The starting design was a 69-residue helical minibinder directed at DNA-directed RNA polymerase subunit H from the DPANN group.

Target sequence: MVKKQIQIQDHVLLLKHKKLDDKALEGLLNKYNISPKQLPKVYKKDPALREIEDVKAGDIIEIERDSPTANKTKFYRVVVDG

Starting binder sequence: SNNESDDAKNAAYYSILESGAREKAEEPGVDIDEVVEVIKQRIVDATGYPPPLIEPEVRYIVELYLELQ

Predicted starting complex, target first:
């Protein structure tokens, strides 16, 4: 029987995206002891970012969703030119 | 041109995530925590991305496939 295949980017596109401010960014990098280059990438021209003002390469995008367990969870991308 | 390895890492991330989540969601008696760990490790092995930073998306996609079952 044919199983459905999802297109991940179509689902992630529908989630809430926001650019982290400097304070939140410092908190994230310190919490995980990382640099932005260790994050998965999103291109500056990605449709999910079209409503965010002044997006630049190096900005960190926070993507938030509700889990089926009712807890909000967040994941992150670094903006790259491309 | 010299950015092709970064594009390849991102492509590998999503390919492993999609195929792994689809495969594991078809198995009876899915233990979501075990599935997330297996897929997360496959991604880390292929990309080097930090596990705590990819786990929420891995869990999200696994959960989506489980709802399709």
């Amino acid at each position: 029987m044919v199983k459905k295949q999802i297109q991940i980017q179509d689902h992630v596109l529908l989630l809430k995206h926001k650019k982290l401010d400097d304070k939140a960014l410092e908190g994230l990098l310190n919490k995980y002891n990382i640099s932005p280059k260790q994050l998965p990438k999103v291109y500056k021209k990605d449709p999910a970012l079209r409503e965010i003002e002044d997006v630049k390469a190096g900005d960190i995008i926070e993507i938030e969703r509700d889990s089926p367990t009712a807890n909000k969870t967040k994941f992150y991308r670094v903006v790259v030119d491309g | 041109s010299n950015n092709e390895s970064d594009d390849a890492k991102n492509a590998a991330y999503y390919s492993i995530l999609e195929s792994g989540a689809r495969e594991k969601a078809e198995e009876p008696g899915v233990d979501i925590d075990e599935v997330v760990e297996v897929i997360k490790q496959r991604i880390v092995d292929a990309t080097g991305y930090p596990p705590p930073l990819i786990e929420p998306e891995v869990r999200y996609i696994v959960e989506l496939y489980l709802e399709l079952q």

Binder helix 1 lay against target I8, P40, K41 and R77. The loop carrying binder Y49 and P50, together with the start of helix 3, covered target Y32, I34 and Q38 to P40. Helix 3 continued across target F75 and L15 toward H11 and I6, with salt bridges from binder E57 to target R77 and from binder E63 to target R65.

All structures and outcomes described here were computed, and none was checked by experiment. Each step edited the best design so far, called the template, and was compared with it.

## Step 1: Y65F

Y65F left computed binding about the same. Binder Y65 had rested on target I6 and hydrogen-bonded to its backbone, whereas phenylalanine, lacking the hydroxyl, only grazed target I8. Binder E18 also stopped packing against target Q5. These contacts apparently contributed little, and the template was kept.

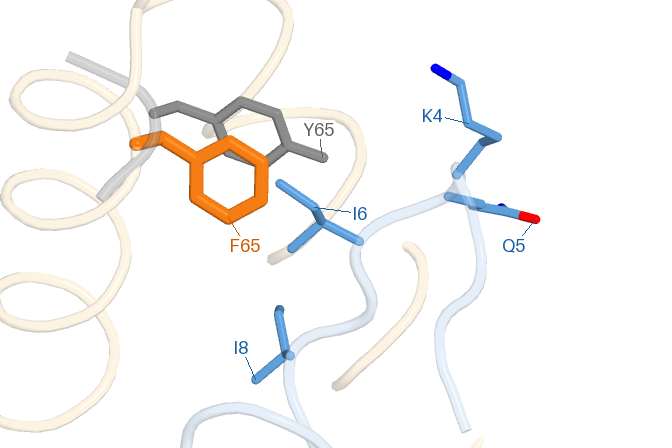
Binder edit Y65F, with the old side chain in gray, the new one in orange and target K4, Q5, I6 and I8 in blue. Dashes in these pictures mark polar contacts in a single prediction; the text counts only contacts that most of the models share.

## Step 2: D7A, P50F and L53A

Together, D7A, P50F and L53A gave a far poorer predicted binder, which could not be placed reliably and was discarded. In the template, binder D7 hydrogen-bonded to target Y43, P50 touched target Q38, and L53 covered target Y32, I34 and L39. Alanine may have been too small for that hydrophobic patch, although no edit was isolated.

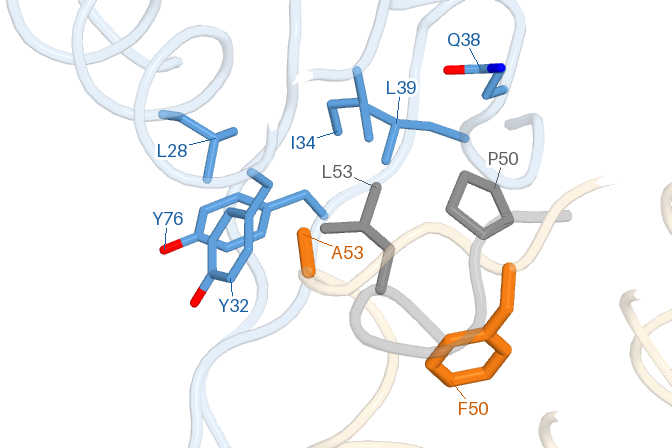
Binder edits L53A and P50F with target Y32, I34, Q38 and L39.

## Step 3: D7I, P56W and L64S

With D7I, P56W and L64S, the modelled interaction got weaker, and the template stood. Binder W56 reached target L15, R65, K72 and T73 as well as F75, the proline's partner. However, binder I7 could only pack against target Y43, without a hydrogen bond, and S64 kept target H11 but lost I6. The tryptophan's broader footprint did not yield a net gain.

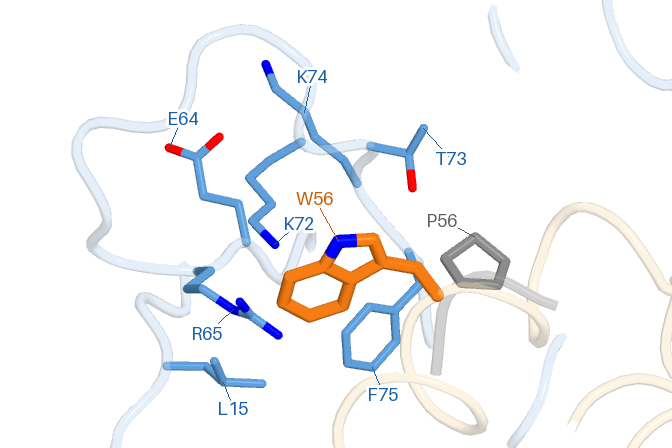
Binder edit P56W with target L15, R65, K72, T73 and F75.

## Step 4: L53Y, E57Q and L68E

Computed binding went down sharply after L53Y, E57Q and L68E, and the edits were dropped. No dependable pose emerged. Tyrosine may have crowded the patch at target Y32, I34 and L39, and neutral glutamine could not reproduce the salt bridge to target R77. Binder L68 had only brushed target K4 and I6, so it had less to lose.

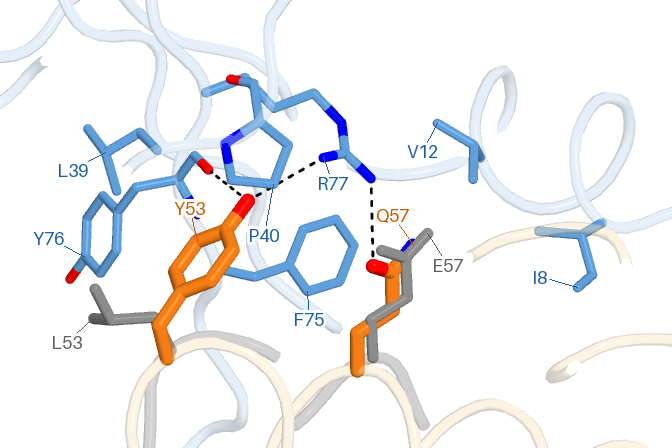
Binder edits L53Y and E57Q with target L39, P40, F75 and R77.

## Step 5: Y60K and E63Y

Y60K and E63Y were predicted to destabilize the complex greatly, leaving its arrangement uncertain. Binder Y60 had lain against target L15 and R65, while binder E63 paired with the same arginine. Removing the acid and placing a lysine nearby plausibly turned attraction into repulsion. Neither edit was retained.

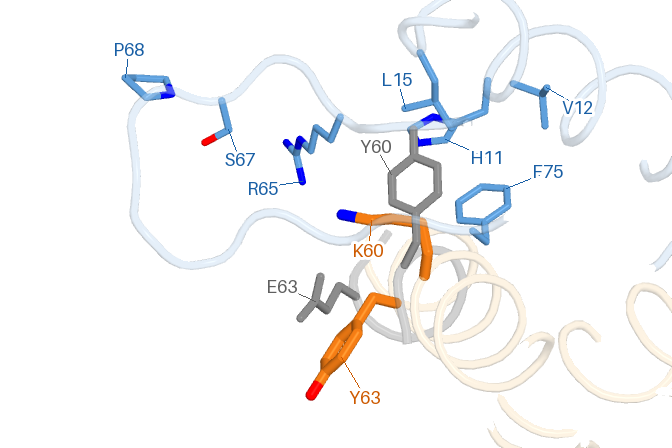
Binder edits Y60K and E63Y with target H11, L15, R65 and F75.

## Step 6: L17F, E18Y and Y49L

L17F, E18Y and Y49L made no appreciable difference to computed binding and were not adopted. Binder F17 lost target I8, Y18 packed along target Q5, I8 and Q9 without the former hydrogen bond, and L49 touched target Q38 and P40 instead of L39 and P40. Among other shifts, binder Y14 gained a hydrogen bond to the target K41 backbone, while binder D7 lost its bond to target Y43. Gains and losses seemed to cancel.

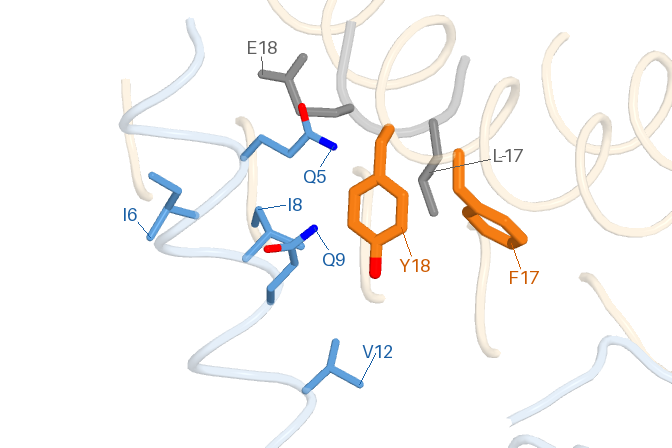
Binder edits E18Y and L17F with target Q5, I8 and Q9.

## Step 7: L68Y

After L68Y, the modelled interaction was essentially unchanged. Tyrosine, near the end of binder helix 3, settled against target K4 and I6, which leucine had scarcely reached. Extra packing at this edge appeared to be worth little, or was offset by binder E18 no longer packing against target Q5. The starting design remained the template.

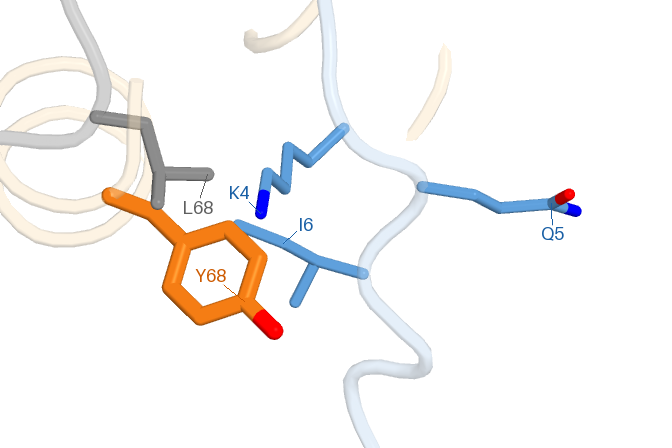
Binder edit L68Y with target K4, Q5 and I6.

## Step 8: L53K and Y60H

L53K with Y60H produced a much poorer predicted binder, with no trustworthy placement, and was set aside. Lysine would have brought a charge against hydrophobic target Y32, I34 and L39, while histidine offered target L15 and R65 a smaller, more polar ring. Either edit could have been responsible.

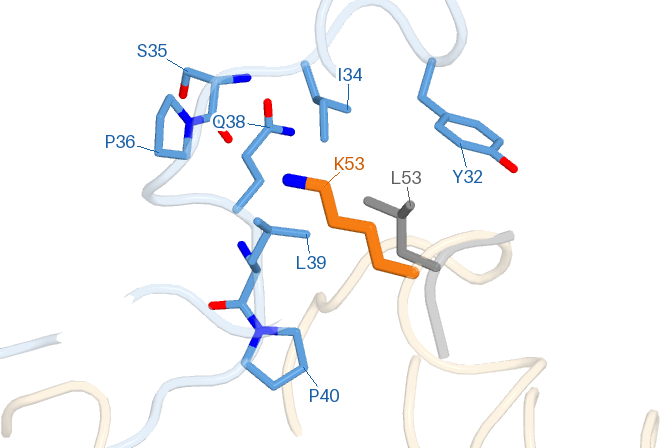
Binder edit L53K, with the variant laid onto the template's pose, beside target Y32, I34 and L39.

## Step 9: Y49F and L53I

Y49F and L53I made the modelled interaction stronger, and the variant became the template. Both positions kept their partners: binder F49 lay on target L39 and P40, and binder I53 on target Y32, I34 and L39. Binder Y60 additionally reached target F75. A ring without a hydroxyl and a differently branched aliphatic side chain may have fitted this nonpolar surface better, but their shares could not be separated.

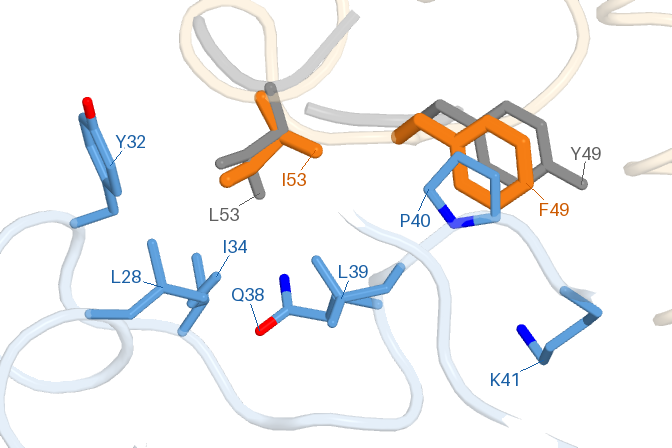
Binder edits L53I and Y49F with target Y32, I34, L39 and P40.

## Step 10: E18A and I39T

Computed binding went up with E18A and I39T, and both were carried forward. Alanine gave up the glutamate's contact with target I8, and binder position 39, in helix 2, had no steady contact before or after. Binder Y14 gained a hydrogen bond to the target K41 backbone, while binder L64 lost target I6. Removing a charge beside hydrophobic target I8 may have helped helix 1 settle.

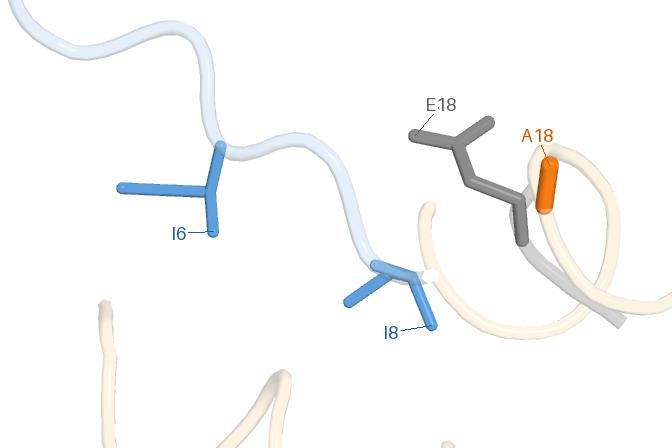
Binder edit E18A with target I6 and I8.

## Step 11: Y13F, F49W and P50D

Y13F, F49W and P50D were predicted to destabilize the complex severely and were rejected. Binder W49 kept target Q38, L39 and P40, but binder D50 held only target I34, losing Q38. Binder F13 left target P40, and binder Y14 lost both its bond to target K41 and its packing on target R77. Although binder I54 picked up target P40, the altered loop may have dislodged helix 1.

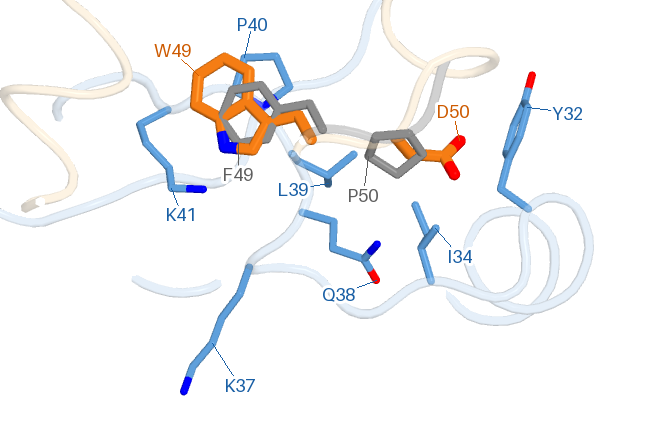
Binder edits F49W and P50D with target I34, Q38, L39 and P40.

## Step 12: F49H and I53V

The modelled interaction weakened with F49H and I53V, so the template was unchanged. Binder H49 hydrogen-bonded to the target Q38 backbone and stayed on P40, but lost target L39. Binder V53 kept the isoleucine's partners with one carbon fewer. The new polar bond apparently did not compensate for thinner hydrophobic cover.

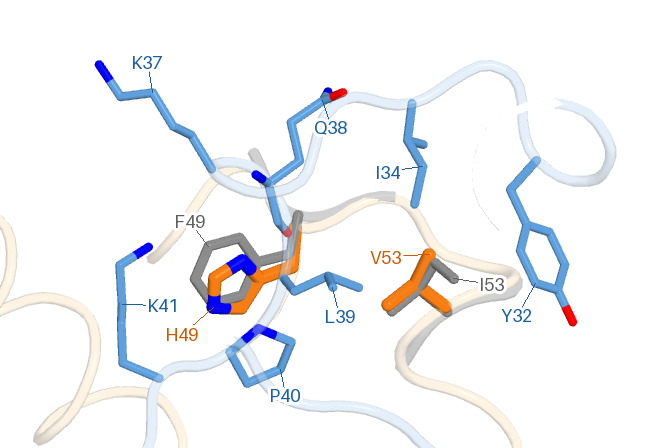
Binder edits I53V and F49H with target Y32, I34, Q38, L39 and P40.

## Step 13: I61A

I61A alone yielded a better predicted binder, which became the template. Alanine still touched target I8, while binder E57 gained a hydrogen bond to target Q9 and binder Y60 reached target V12. The isoleucine had probably been bulkier than this site needed, and trimming it may have let helix 3 sit closer.

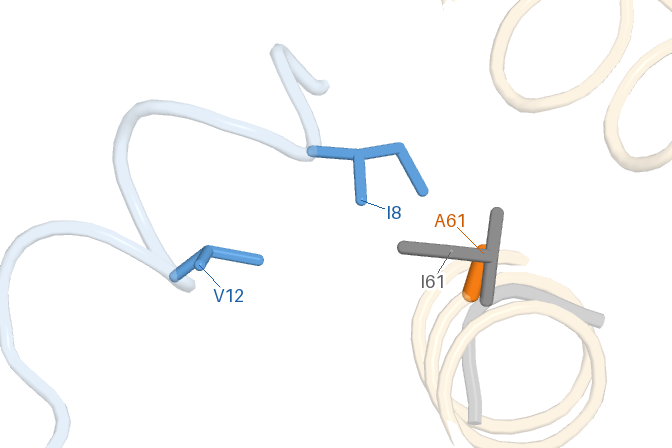
Binder edit I61A with target I8 and V12.

## Step 14: V35A and L68A

V35A and L68A were predicted to stabilize the complex and entered the template. Binder A68 preserved the leucine's contact with target I6, and binder L64 gained target I8. Binder position 35, in helix 2, made no lasting target contact in either form. Less bulk may again have eased the approach of helix 3, though an indirect effect of V35A could not be excluded.

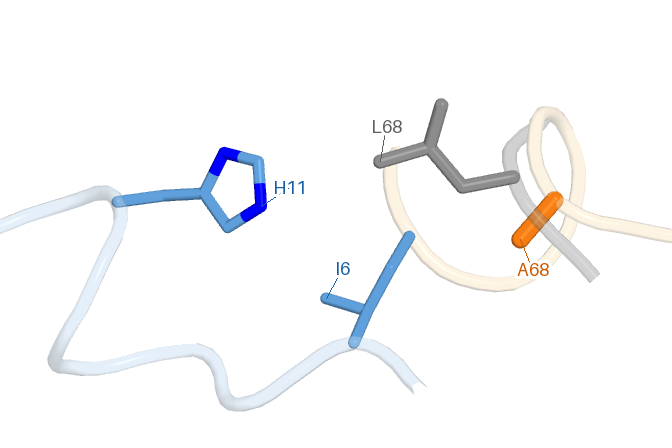
Binder edit L68A with target I6 and H11.

## Step 15: N10K and P56L

N10K and P56L sent computed binding far down and were not kept. Binder N10 had hydrogen-bonded to the target K41 backbone, whereas lysine merely skimmed target K41 and D46. Binder Y14 lost its own bond to that backbone and its packing on target R77, and binder F49 lost target Q38. Since binder L56 still met target F75, the contacts pointed toward N10K without proving it responsible.

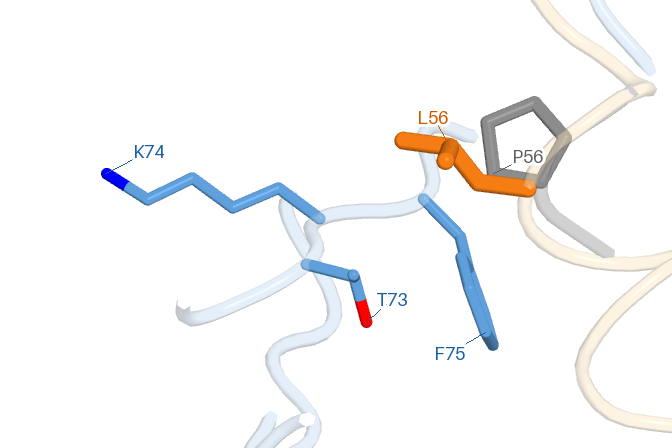
Binder edit P56L with target T73, K74 and F75.

## Step 16: E57K and L64Y

The variant carrying E57K and L64Y was a far poorer predicted binder and, lacking a well-defined pose, offered no new contacts to compare. Binder E57 had engaged target Q9, F75 and R77, and lysine would be expected to repel the arginine. Tyrosine may also have been too large where binder L64 met target I8 and H11. The template stayed.

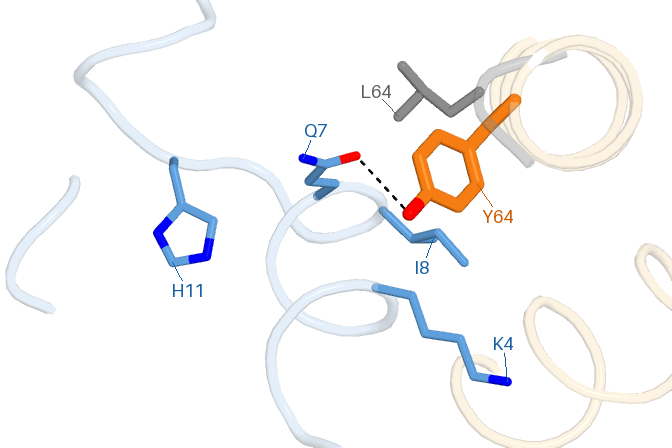
Binder edit L64Y with target K4, Q7, I8 and H11.

## Step 17: P50S and Y60S

With P50S and Y60S, the modelled interaction became much weaker, and both were dropped. Binder S50 exchanged packing on target I34 and Q38 for a backbone-to-backbone hydrogen bond with Q38. Binder S60 bonded to target R65 and kept F75, but lost target V12 and L15. Target Q9 also lost binder Y14 and E57. New hydrogen bonds seemed a poor substitute for the packing of the two rings.

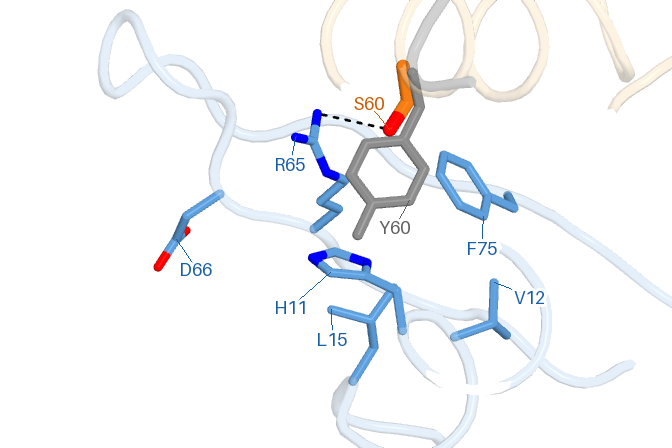
Binder edit Y60S with target V12, L15, R65 and F75.

## Step 18: Y13F, A18G and L66R

Computed binding rose with Y13F, A18G and L66R, giving a new template. Binder F13 stayed on target P40, suggesting that the missing hydroxyl alone had not caused the loss in step 11. Binder G18, like alanine, hardly met target I8, and position 66 remained without a steady partner. Binder Y60 gained target I8 as binder L64 and Y65 released it, and binder E57 lost its bond to target Q9. These mixed changes did not clearly explain the gain.

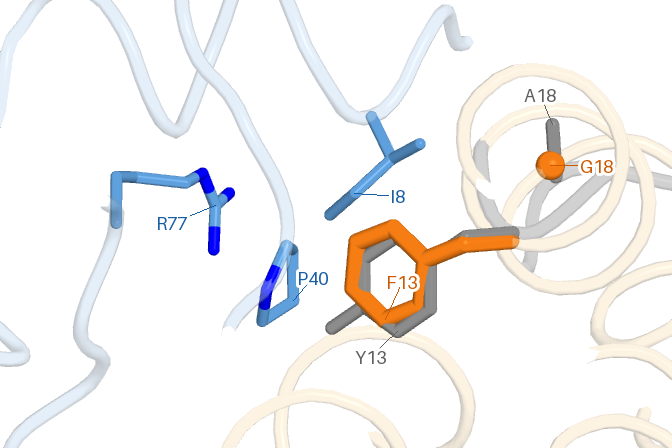
Binder edits Y13F and A18G with target I8, P40 and R77.

## Step 19: Y14L and R22N

Y14L and R22N were predicted to destabilize the complex and were not adopted. Binder L14 kept target Q9 but lost the tyrosine's packing on target R77 and its hydrogen bonds to R77 and the K41 backbone. Binder R22 had touched target Q5 and bonded to the I6 backbone, and the shorter asparagine held neither. A restored bond from binder D7 to target Y43 apparently could not make up the difference.

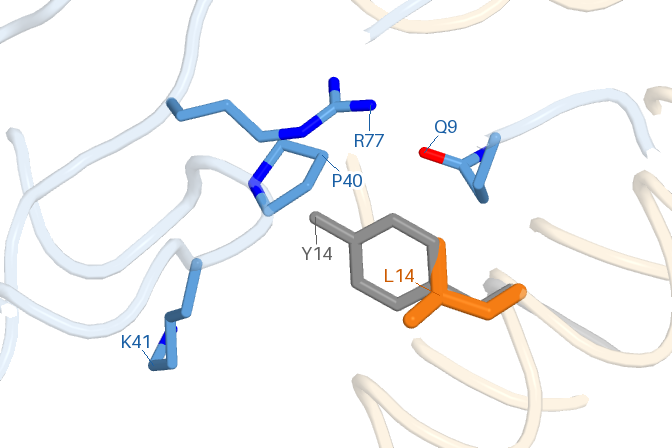
Binder edit Y14L with target Q9, P40, K41 and R77.

## The final design and what the target favored

The best design overall came from step 18: SNNESDDAKNAAFYSILGSGAREKAEEPGVDIDEAVEVTKQRIVDATGFPPPIIEPEVRYAVELYREAQ

It carried Y13F, E18G, V35A, I39T, Y49F, L53I, I61A, L66R and L68A. It was a far better predicted binder than the starting design, and its interface was modelled with confidence.

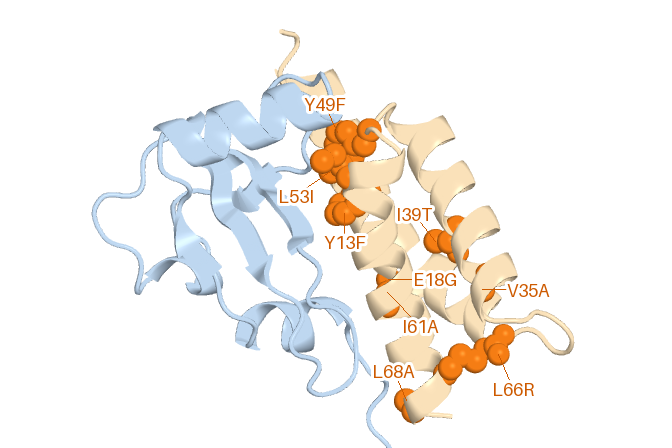
The whole final complex, with the target in pale blue, the binder in pale orange and side chains that differ from the start as orange spheres.

Because most edits came in groups, the preferences at individual positions were largely inferred. Over target Y32, I34 and Q38 to P40, the predictions favored closely fitted nonpolar side chains: phenylalanine at binder position 49, proline at 50 and isoleucine at 53. In helix 3, they favored tyrosine at 60, spanning target I8, V12, L15, R65 and F75, flanked by glutamates at binder positions 57 and 63 facing target R77 and R65. In helix 1, they favored keeping binder N10 and Y14, both hydrogen-bonded to the target K41 backbone, and possibly R22, which reached the target I6 backbone.

Near target I6 and I8, the predictions favored small residues, most clearly alanine at binder position 61 and, less certainly, alanine at 68 and alanine or glycine at 18. They disfavored variants that removed either salt bridge, replaced binder N10, Y14, P50, Y60 or L64, enlarged P56, or made position 53 smaller, aromatic or charged. Overall, the models rewarded preserving these anchors and trimming the bulk around them more than adding larger side chains or trading packing for hydrogen bonds.